Researcher: The target is propionyl-CoA carboxylase from Bradymonadales, possibly just one domain of it.

Target sequence: MKSKSNYYVSCESEDARHYQVETLADGRYRVLTPGGEELLVDAFAPGAGQLHIVCAGQSLDAEVRADNTDFHVQLRGERHVIEVLNERQKRMAAAGIGGKKVAGPDLVSPMAGKIVAVTAQLGAAVIQGQTVVIVEAMKMENDLKAHRDGIVAAVHVQEGQLVEIGHVLVTIEDAP

Starting minibinder: SDDEEDEELMKAFMKLLARLMKYYEEVKENGGSPEEVDEVMKLLIVNLIDFIEVLKKRRARRNQ

A model of the two together, with the target as the first chain:
């Protein structure tokens, strides 16, 4: 598995920081940071629900262990227990925020979170890229956009509702 | 305060890491391709490295 991938990471209102990650033949990862530094990273999952990430050339160690709905996270010797409620993650890799390709007329959520606004109206025309739902995740509002042109045939969520990855948000069908 | 902000950032990051780890396990268990599994691992790595760099910059600023 030899591939380069580009990732853009942001925290709240900051500009996104660009990373490139390449999977090496030996299973390690080469990471190019925004500052141009190359890091060699070893990441492995020694057992179910466990993940270890070690960055060569830095004293960095992270361990995450899942126990039912609780996640035990240890980073640099600090331990935290975090409850995570319900996720449907298979579609996350196939979904993008604002432009996801989805088979059929249904728009699904690419993330778990809380519905802040539903801007699509039943019976209204929408175009691809138009914001139809806003989801709060990780203290950020995320605009979720229509994946196709069409007519809003159904709205499956409401403000304040908690959703999981893969939750159907709206159905957009071709105009008659 | 800077210490309170760092603690809040740590909590937010730990929540992200937990969600990504759960997603990683679900992709593996639901028959995700090696490429799909690898992409989630890359997301975990990038977010961890970026967060550590954010913490380092914050500490460097306070020590100057």

Modeller: All structures and changes in binding described here are predictions, not measurements.

Researcher: What does p.Asp50Asn do to the binder?

Modeller: It is predicted to bind far worse, with no dependable placement on the target. Asp50 forms a salt bridge with the target's Arg17 and a hydrogen bond with its Tyr19. Asparagine keeps the shape but loses the charge, which may matter in this starting arrangement.

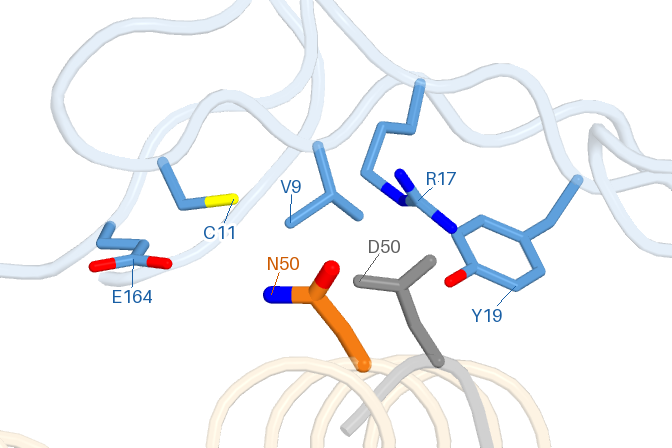
Mutation p.Asp50Asn near target Arg17 and Tyr19, with the old side chain gray, the new one orange and target residues blue. In every panel, a dashed line is a polar contact in that particular model; the discussion ignores those that don't recur across predictions.

Researcher: What about p.Arg19Ser, p.Glu25Leu, p.Asp38Arg and p.Ile49Asn together?

Modeller: They are predicted to destabilize the complex greatly, leaving its geometry uncertain. Asp38 hydrogen-bonds to target Thr23 and Tyr29, while Ile49 rests on target Val31 and Leu39. A charge reversal or a polar group on that greasy patch could each be costly.

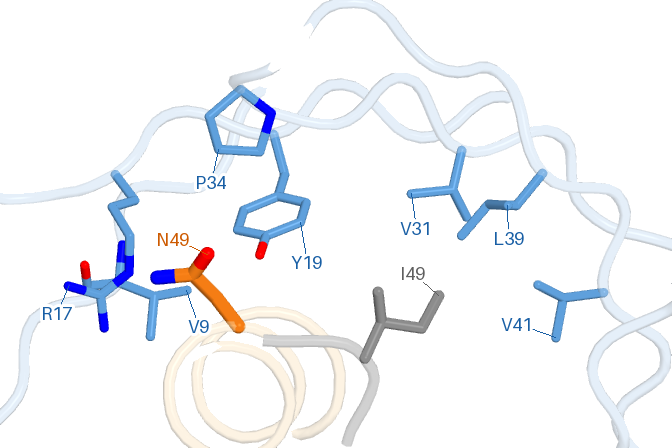
Mutation p.Ile49Asn, overlaid on the earlier pose, near target Val31 and Leu39.

Researcher: And p.Tyr23Leu, p.Glu35Ile, p.Lys42Pro and p.Leu48Ala?

Modeller: This variant is also predicted to bind far worse and finds no reliable position. Proline cannot reproduce Lys42's hydrogen bonds to target Ser3, Ser5 and Thr23, and may disrupt the second helix. Alanine also removes most of the side chain touching target Ile53 and Ala62, so the cause is unresolved.

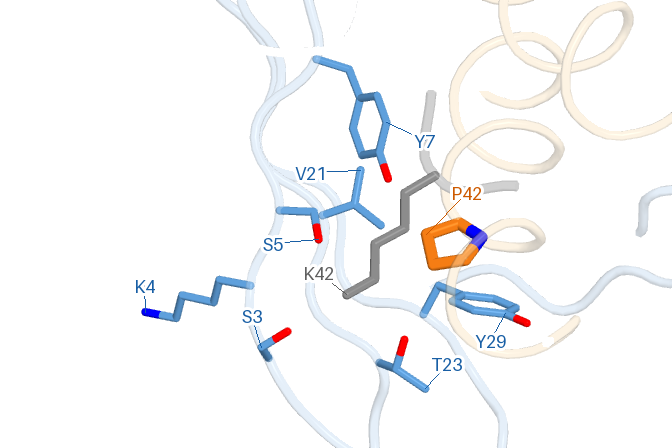
Mutation p.Lys42Pro near target Ser3, Ser5, Tyr7 and Thr23.

Researcher: How do p.Val27Trp, p.Glu39Asp, p.Leu44Phe and p.Ile52Phe fare?

Modeller: The prediction is a much less stable complex, with no clear arrangement. Aspartate may be too short for Glu39's hydrogen bonds to target Ser5 and Tyr7. The new phenylalanines might also crowd target Leu51, beside position 44, and target Leu60 and Arg76, beside position 52.

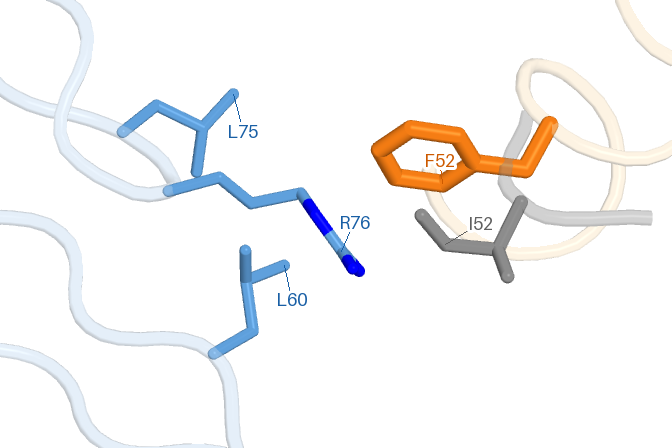
Mutation p.Ile52Phe near target Leu60, Leu75 and Arg76.

Researcher: What happens with p.Leu48Tyr and p.Asp50Asn?

Modeller: The pair is predicted to stabilize the complex and becomes the working design. The binder shifts, and Tyr48 contacts target Ile53 and Leu60, where leucine met Ile53 and Ala62. Asn50 leaves target Arg17, hydrogen-bonding to the backbone of target Met138 and touching Met140. Since asparagine alone fares badly, tyrosine makes the difference here, perhaps by covering the hydrophobic surface better. Its effect without Asn50 is unknown.

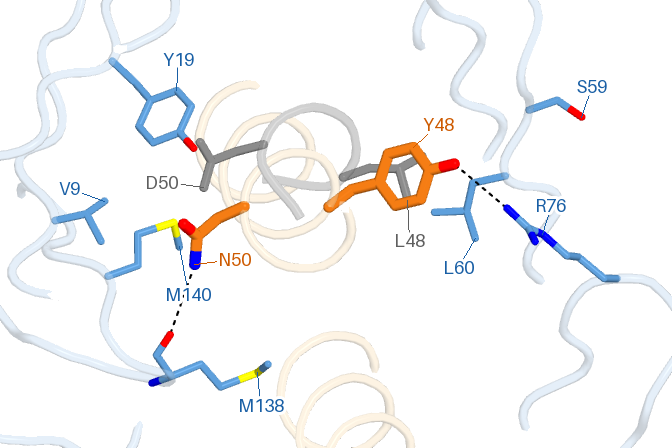
Mutations p.Leu48Tyr and p.Asp50Asn near target Leu60, Met138 and Met140.

Researcher: With those in place, what does p.Leu17Val do?

Modeller: Predicted binding is essentially unchanged, so the working design keeps leucine. Both side chains only graze target Leu51 and Ala62, and valine also brushes Val64. There seems little contact to lose.

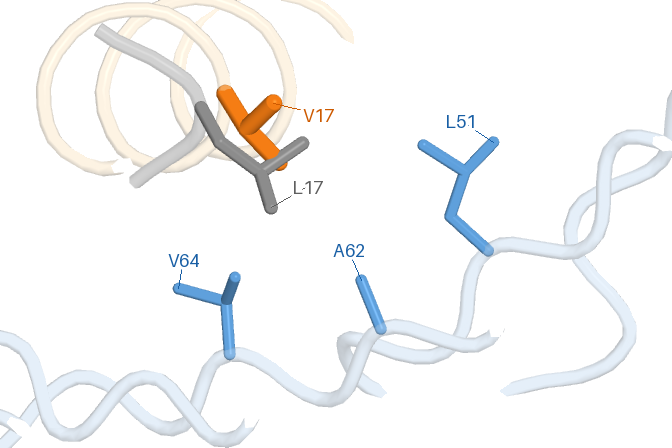
Mutation p.Leu17Val near target Leu51, Ala62 and Val64.

Researcher: And p.Lys42Val?

Modeller: It is predicted to bind worse. Valine still lies against target Tyr7, Val21 and Tyr29, but cannot hydrogen-bond to target Ser5, Thr23 or the Ser3 backbone. The binder moves, and its Glu39 loses the bond to Ser5 too. Lysine's polar tip apparently matters beyond its hydrocarbon stem.

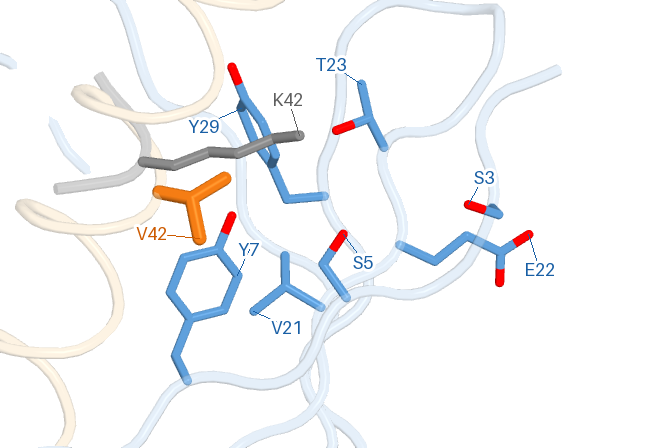
Mutation p.Lys42Val near target Ser3, Ser5, Tyr7 and Tyr29.

Researcher: What about p.Ala12Leu, p.Leu20Val, p.Ser33Ala and p.Glu39Arg?

Modeller: Together they are predicted to destabilize the complex. Arg39 has a backbone hydrogen bond with target Tyr7 but lacks glutamate's bond to target Ser5, and binder Asp38 loses packing against target Tyr29. The other mutated positions have little or no contact, making position 39 a plausible but unproven cause.

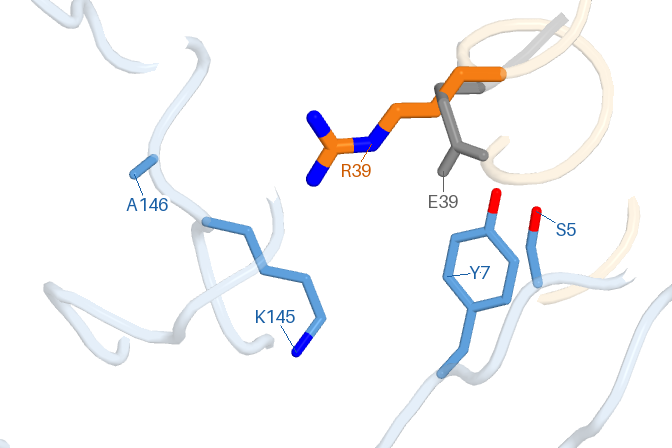
Mutation p.Glu39Arg near target Ser5, Tyr7 and Lys145.

Researcher: How does p.Glu25Lys with p.Glu39Thr compare?

Modeller: Far worse binding is predicted, without a trustworthy structure. Threonine may fall short of target Ser5, while lysine reverses a charge skimming the target loop around Gly49. Either could contribute.

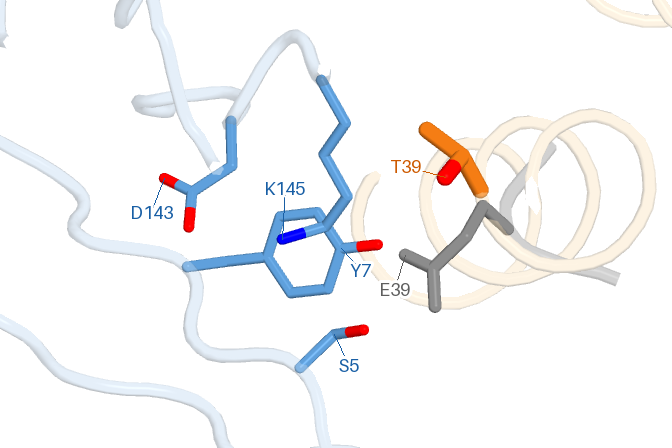
Mutation p.Glu39Thr, overlaid on the earlier pose, near target Ser5 and Tyr7.

Researcher: What does p.Glu35Asp change?

Modeller: The complex is predicted to be about as stable as before, and the mutation is not kept. Neither residue makes lasting contact with the target, and the charge is preserved.

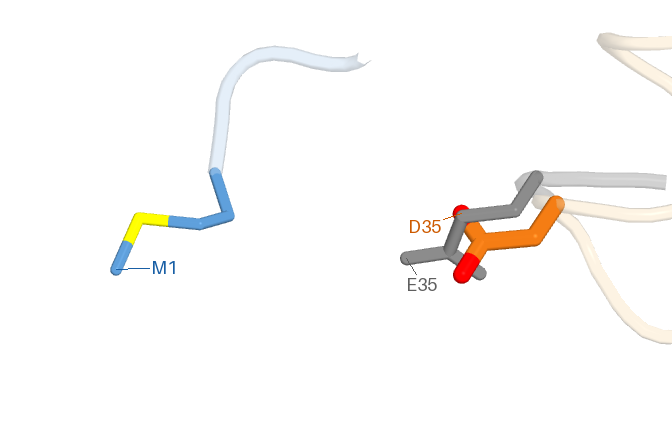
Mutation p.Glu35Asp near target Met1.

Researcher: And p.Met10Ala, p.Leu17Ala, p.Glu36Lys and p.Ile45Leu?

Modeller: These are predicted to destabilize the complex severely, and the binder's location becomes doubtful. Ile45 sits against target Tyr29, Val41 and Ala43, where leucine's different branching may fit poorly. The alanines also trim light contacts with target Leu75, Leu51 and Ala62, so Leu45 cannot be singled out.

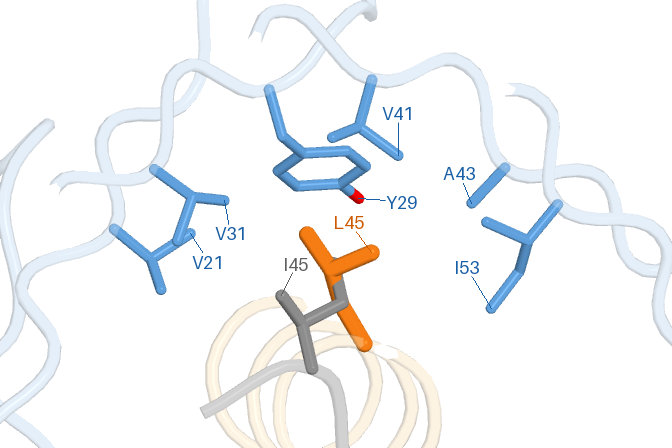
Mutation p.Ile45Leu near target Tyr29, Val41 and Ala43.

Researcher: What comes of p.Met21Leu and p.Leu43Gly?

Modeller: The variant is predicted to bind worse. In a shifted arrangement, Leu21 keeps methionine's contacts with target Gly49, Gln50 and Leu51 but misses Val64. Gly43 gives up leucine's packing against target Tyr7 and Asn142, and may loosen the helix. New contacts along the first helix apparently do not compensate.

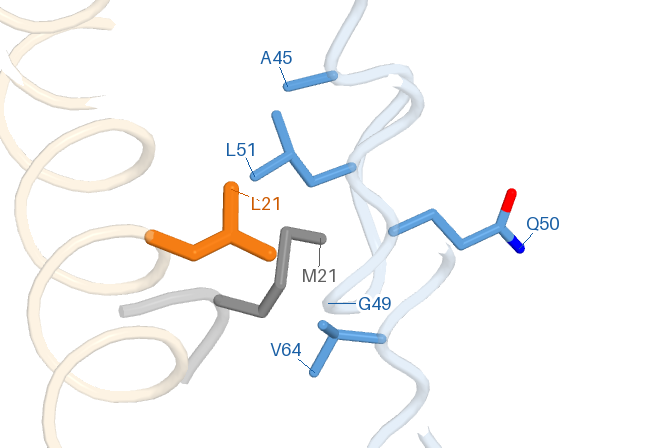
Mutation p.Met21Leu near target Gln50, Leu51 and Val64.

Researcher: What about p.Asp38Glu with p.Ile45Ala?

Modeller: Predicted binding is much worse, and no convincing complex emerges. Alanine could leave a gap over target Tyr29, Val41 and Ala43, while the longer glutamate could misplace the hydrogen bonds to target Thr23 and Tyr29.

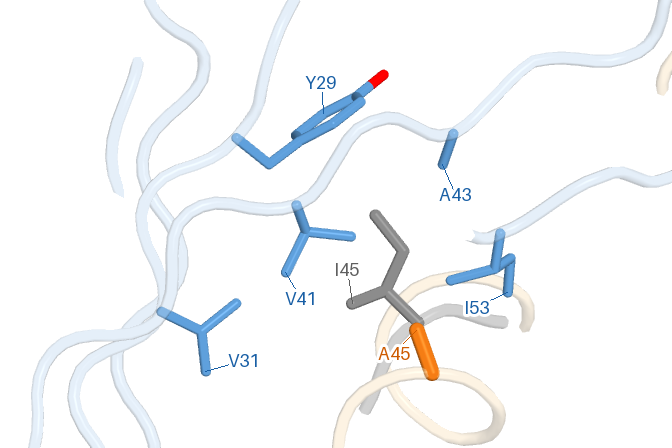
Mutation p.Ile45Ala, overlaid on the earlier pose, near target Tyr29, Val41 and Ala43.

Researcher: And p.Arg19Leu, p.Met41His, p.Ile45Ala and p.Lys57Tyr?

Modeller: Again the complex is predicted to be greatly destabilized, with its structure unresolved. Besides shrinking position 45, this puts polar histidine where Met41 lies against target Tyr29, Ala43, Phe44 and Leu51. Removing Lys57's positive charge near target Arg17 might help, but any benefit is hidden.

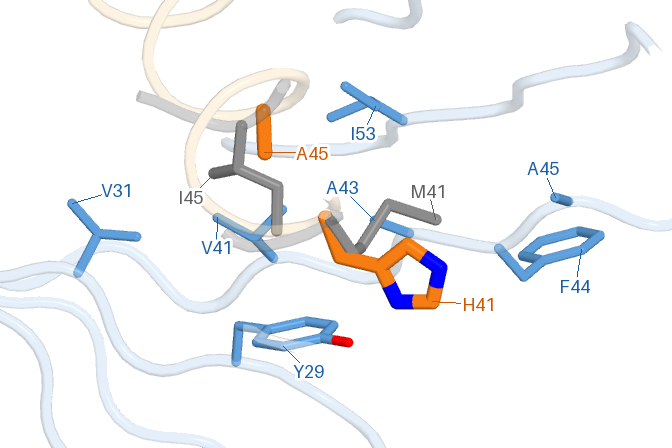
Mutations p.Met41His and p.Ile45Ala, overlaid on the earlier pose, near target Tyr29, Ala43 and Phe44.

Researcher: What does p.Glu53Tyr do?

Modeller: It is predicted to bind better and joins the working design. Glutamate only grazes target Tyr19, whereas tyrosine lies against target Arg17 and hydrogen-bonds to it. Binder Arg58 gains a salt bridge with target Glu12, and binder Phe13 and Met14 meet target Leu60 and Leu75. Fuller contact at this edge may explain the gain.

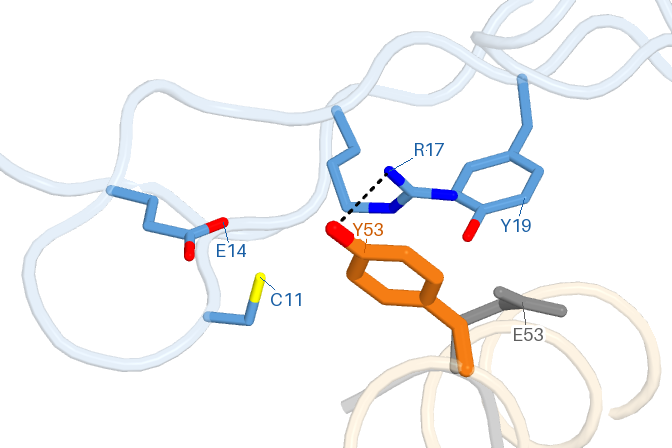
Mutation p.Glu53Tyr near target Arg17 and Tyr19.

Researcher: From there, how does p.Ile45Phe fare?

Modeller: It is predicted to destabilize the complex. The ring keeps isoleucine's partners and adds target Val21, Val31 and Ile53. However, binder Asp38 loses packing against target Thr23, and binder Lys42 loses its bond to the target's Ser3 backbone. The extra bulk may disturb these neighbours, outweighing the added contact.

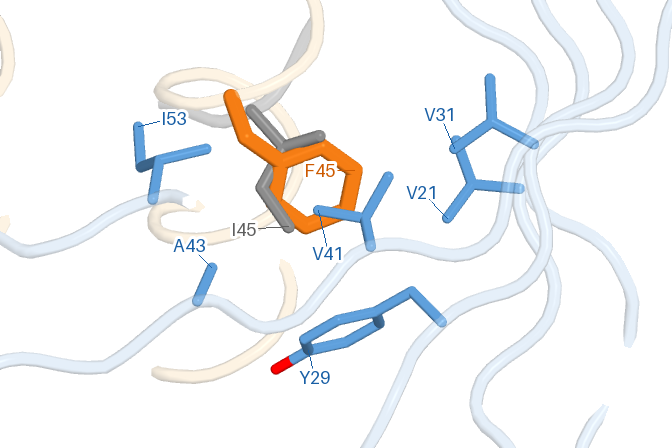
Mutation p.Ile45Phe near target Val21, Tyr29, Val31 and Ile53.

Researcher: What about p.Arg19Asn, p.Tyr23Leu, p.Leu44Asp and p.Ile45Asn?

Modeller: The variant is predicted to bind far worse and cannot be placed reliably. Leu44 covers target Leu51, next to the patch under Ile45. Burying a charge and an amide on these largely nonpolar surfaces is probably costly, though the mutations are not separated.

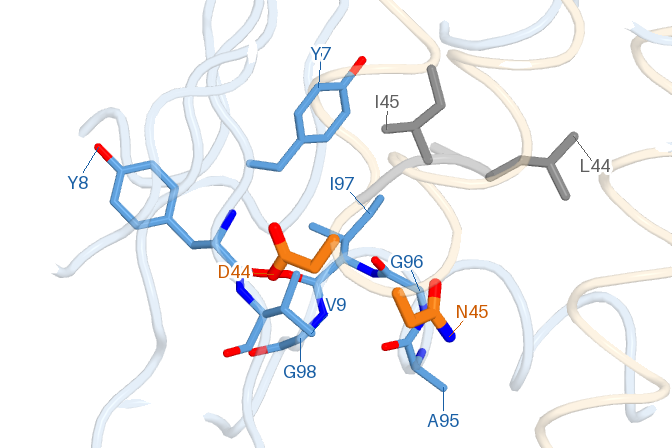
Mutations p.Leu44Asp and p.Ile45Asn, overlaid on the earlier pose, with target Tyr7, Tyr8 and Val9.

Researcher: And p.Met10Leu, p.Arg19Leu, p.Tyr53Leu and p.Lys56Gln?

Modeller: No clear change in binding is predicted, so the working design stands. Leu53 trades tyrosine's contacts with target Arg17 for target Tyr19 and Thr33. Leu19 keeps target Val84 and adds Ile165, while positions 10 and 56 remain peripheral. Gains and losses may cancel, but tyrosine does not appear indispensable at 53.

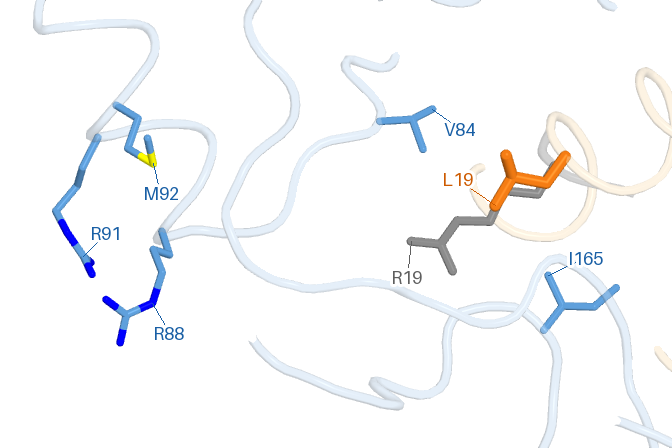
Mutation p.Arg19Leu near target Val84 and Ile165.

Researcher: What happens with p.Met14Leu, p.Glu25Asp, p.Leu44Met and p.Val54Thr?

Modeller: They are predicted to stabilize the complex, and all are carried forward. As the binder shifts, Leu14 keeps target Val73 and Ile82 and exchanges Leu75 and His80 for Phe71. Asp25 touches target Ala48 and hydrogen-bonds to the Gly49 backbone, where glutamate only skimmed the loop. Met44 stays on target Leu51, and Thr54 hydrogen-bonds to target Arg17, where valine touched Cys11. The new polar contacts may help, but the credit belongs to the set.

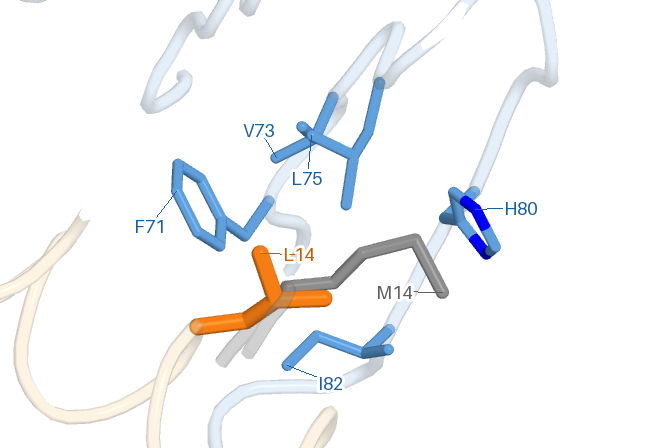
Mutation p.Met14Leu near target Phe71, Val73 and Ile82.

Researcher: Which design is best overall?

Modeller: That variant, which is predicted to bind far better than the start, with a confidently modelled interface. It carries p.Met14Leu, p.Glu25Asp, p.Leu44Met, p.Leu48Tyr, p.Asp50Asn, p.Glu53Tyr and p.Val54Thr.

Final sequence: SDDEEDEELMKAFLKLLARLMKYYDEVKENGGSPEEVDEVMKLMIVNYINFIYTLKKRRARRNQ

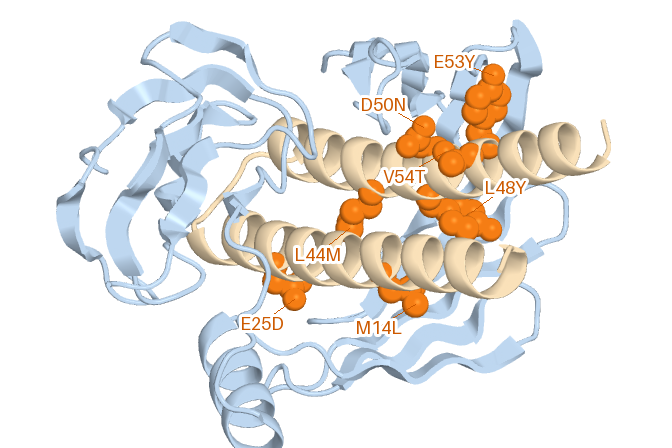
The final complex, with the target pale blue, the binder pale orange and side chains that differ from the start as orange spheres.

Researcher: So what does this target want from a binder?

Modeller: The predictions favor hydrophobic side chains laid across the target's strands, bordered by hydrogen bonds. On the binder's second helix, Met41, Met44, Ile45 and Ile49 cover target Tyr29, Val31, Val41, Ala43 and Leu51, while the larger Tyr48 reaches target Ile53 and Leu60. On the first helix, Leu14, Leu17 and Met21 gather around target Phe71.

At one end, the predictions favor Lys42, flanked by Asp38 and Glu39, bonding to target Ser3, Ser5, Tyr7, Thr23 and Tyr29. At the other, binder Asn50, Tyr53 and Thr54 surround target Arg17, with Asn50 back beside it in the final model. Binder Asp25 holds the target's Gly49 loop.

The clearest things to avoid are an aromatic ring at 45, valine in place of Lys42, and asparagine at 50 without the accompanying Tyr48. Variants that shrink position 45, make the hydrophobic positions polar or replace Glu39 are also predicted to bind worse, though that evidence comes from combined mutations.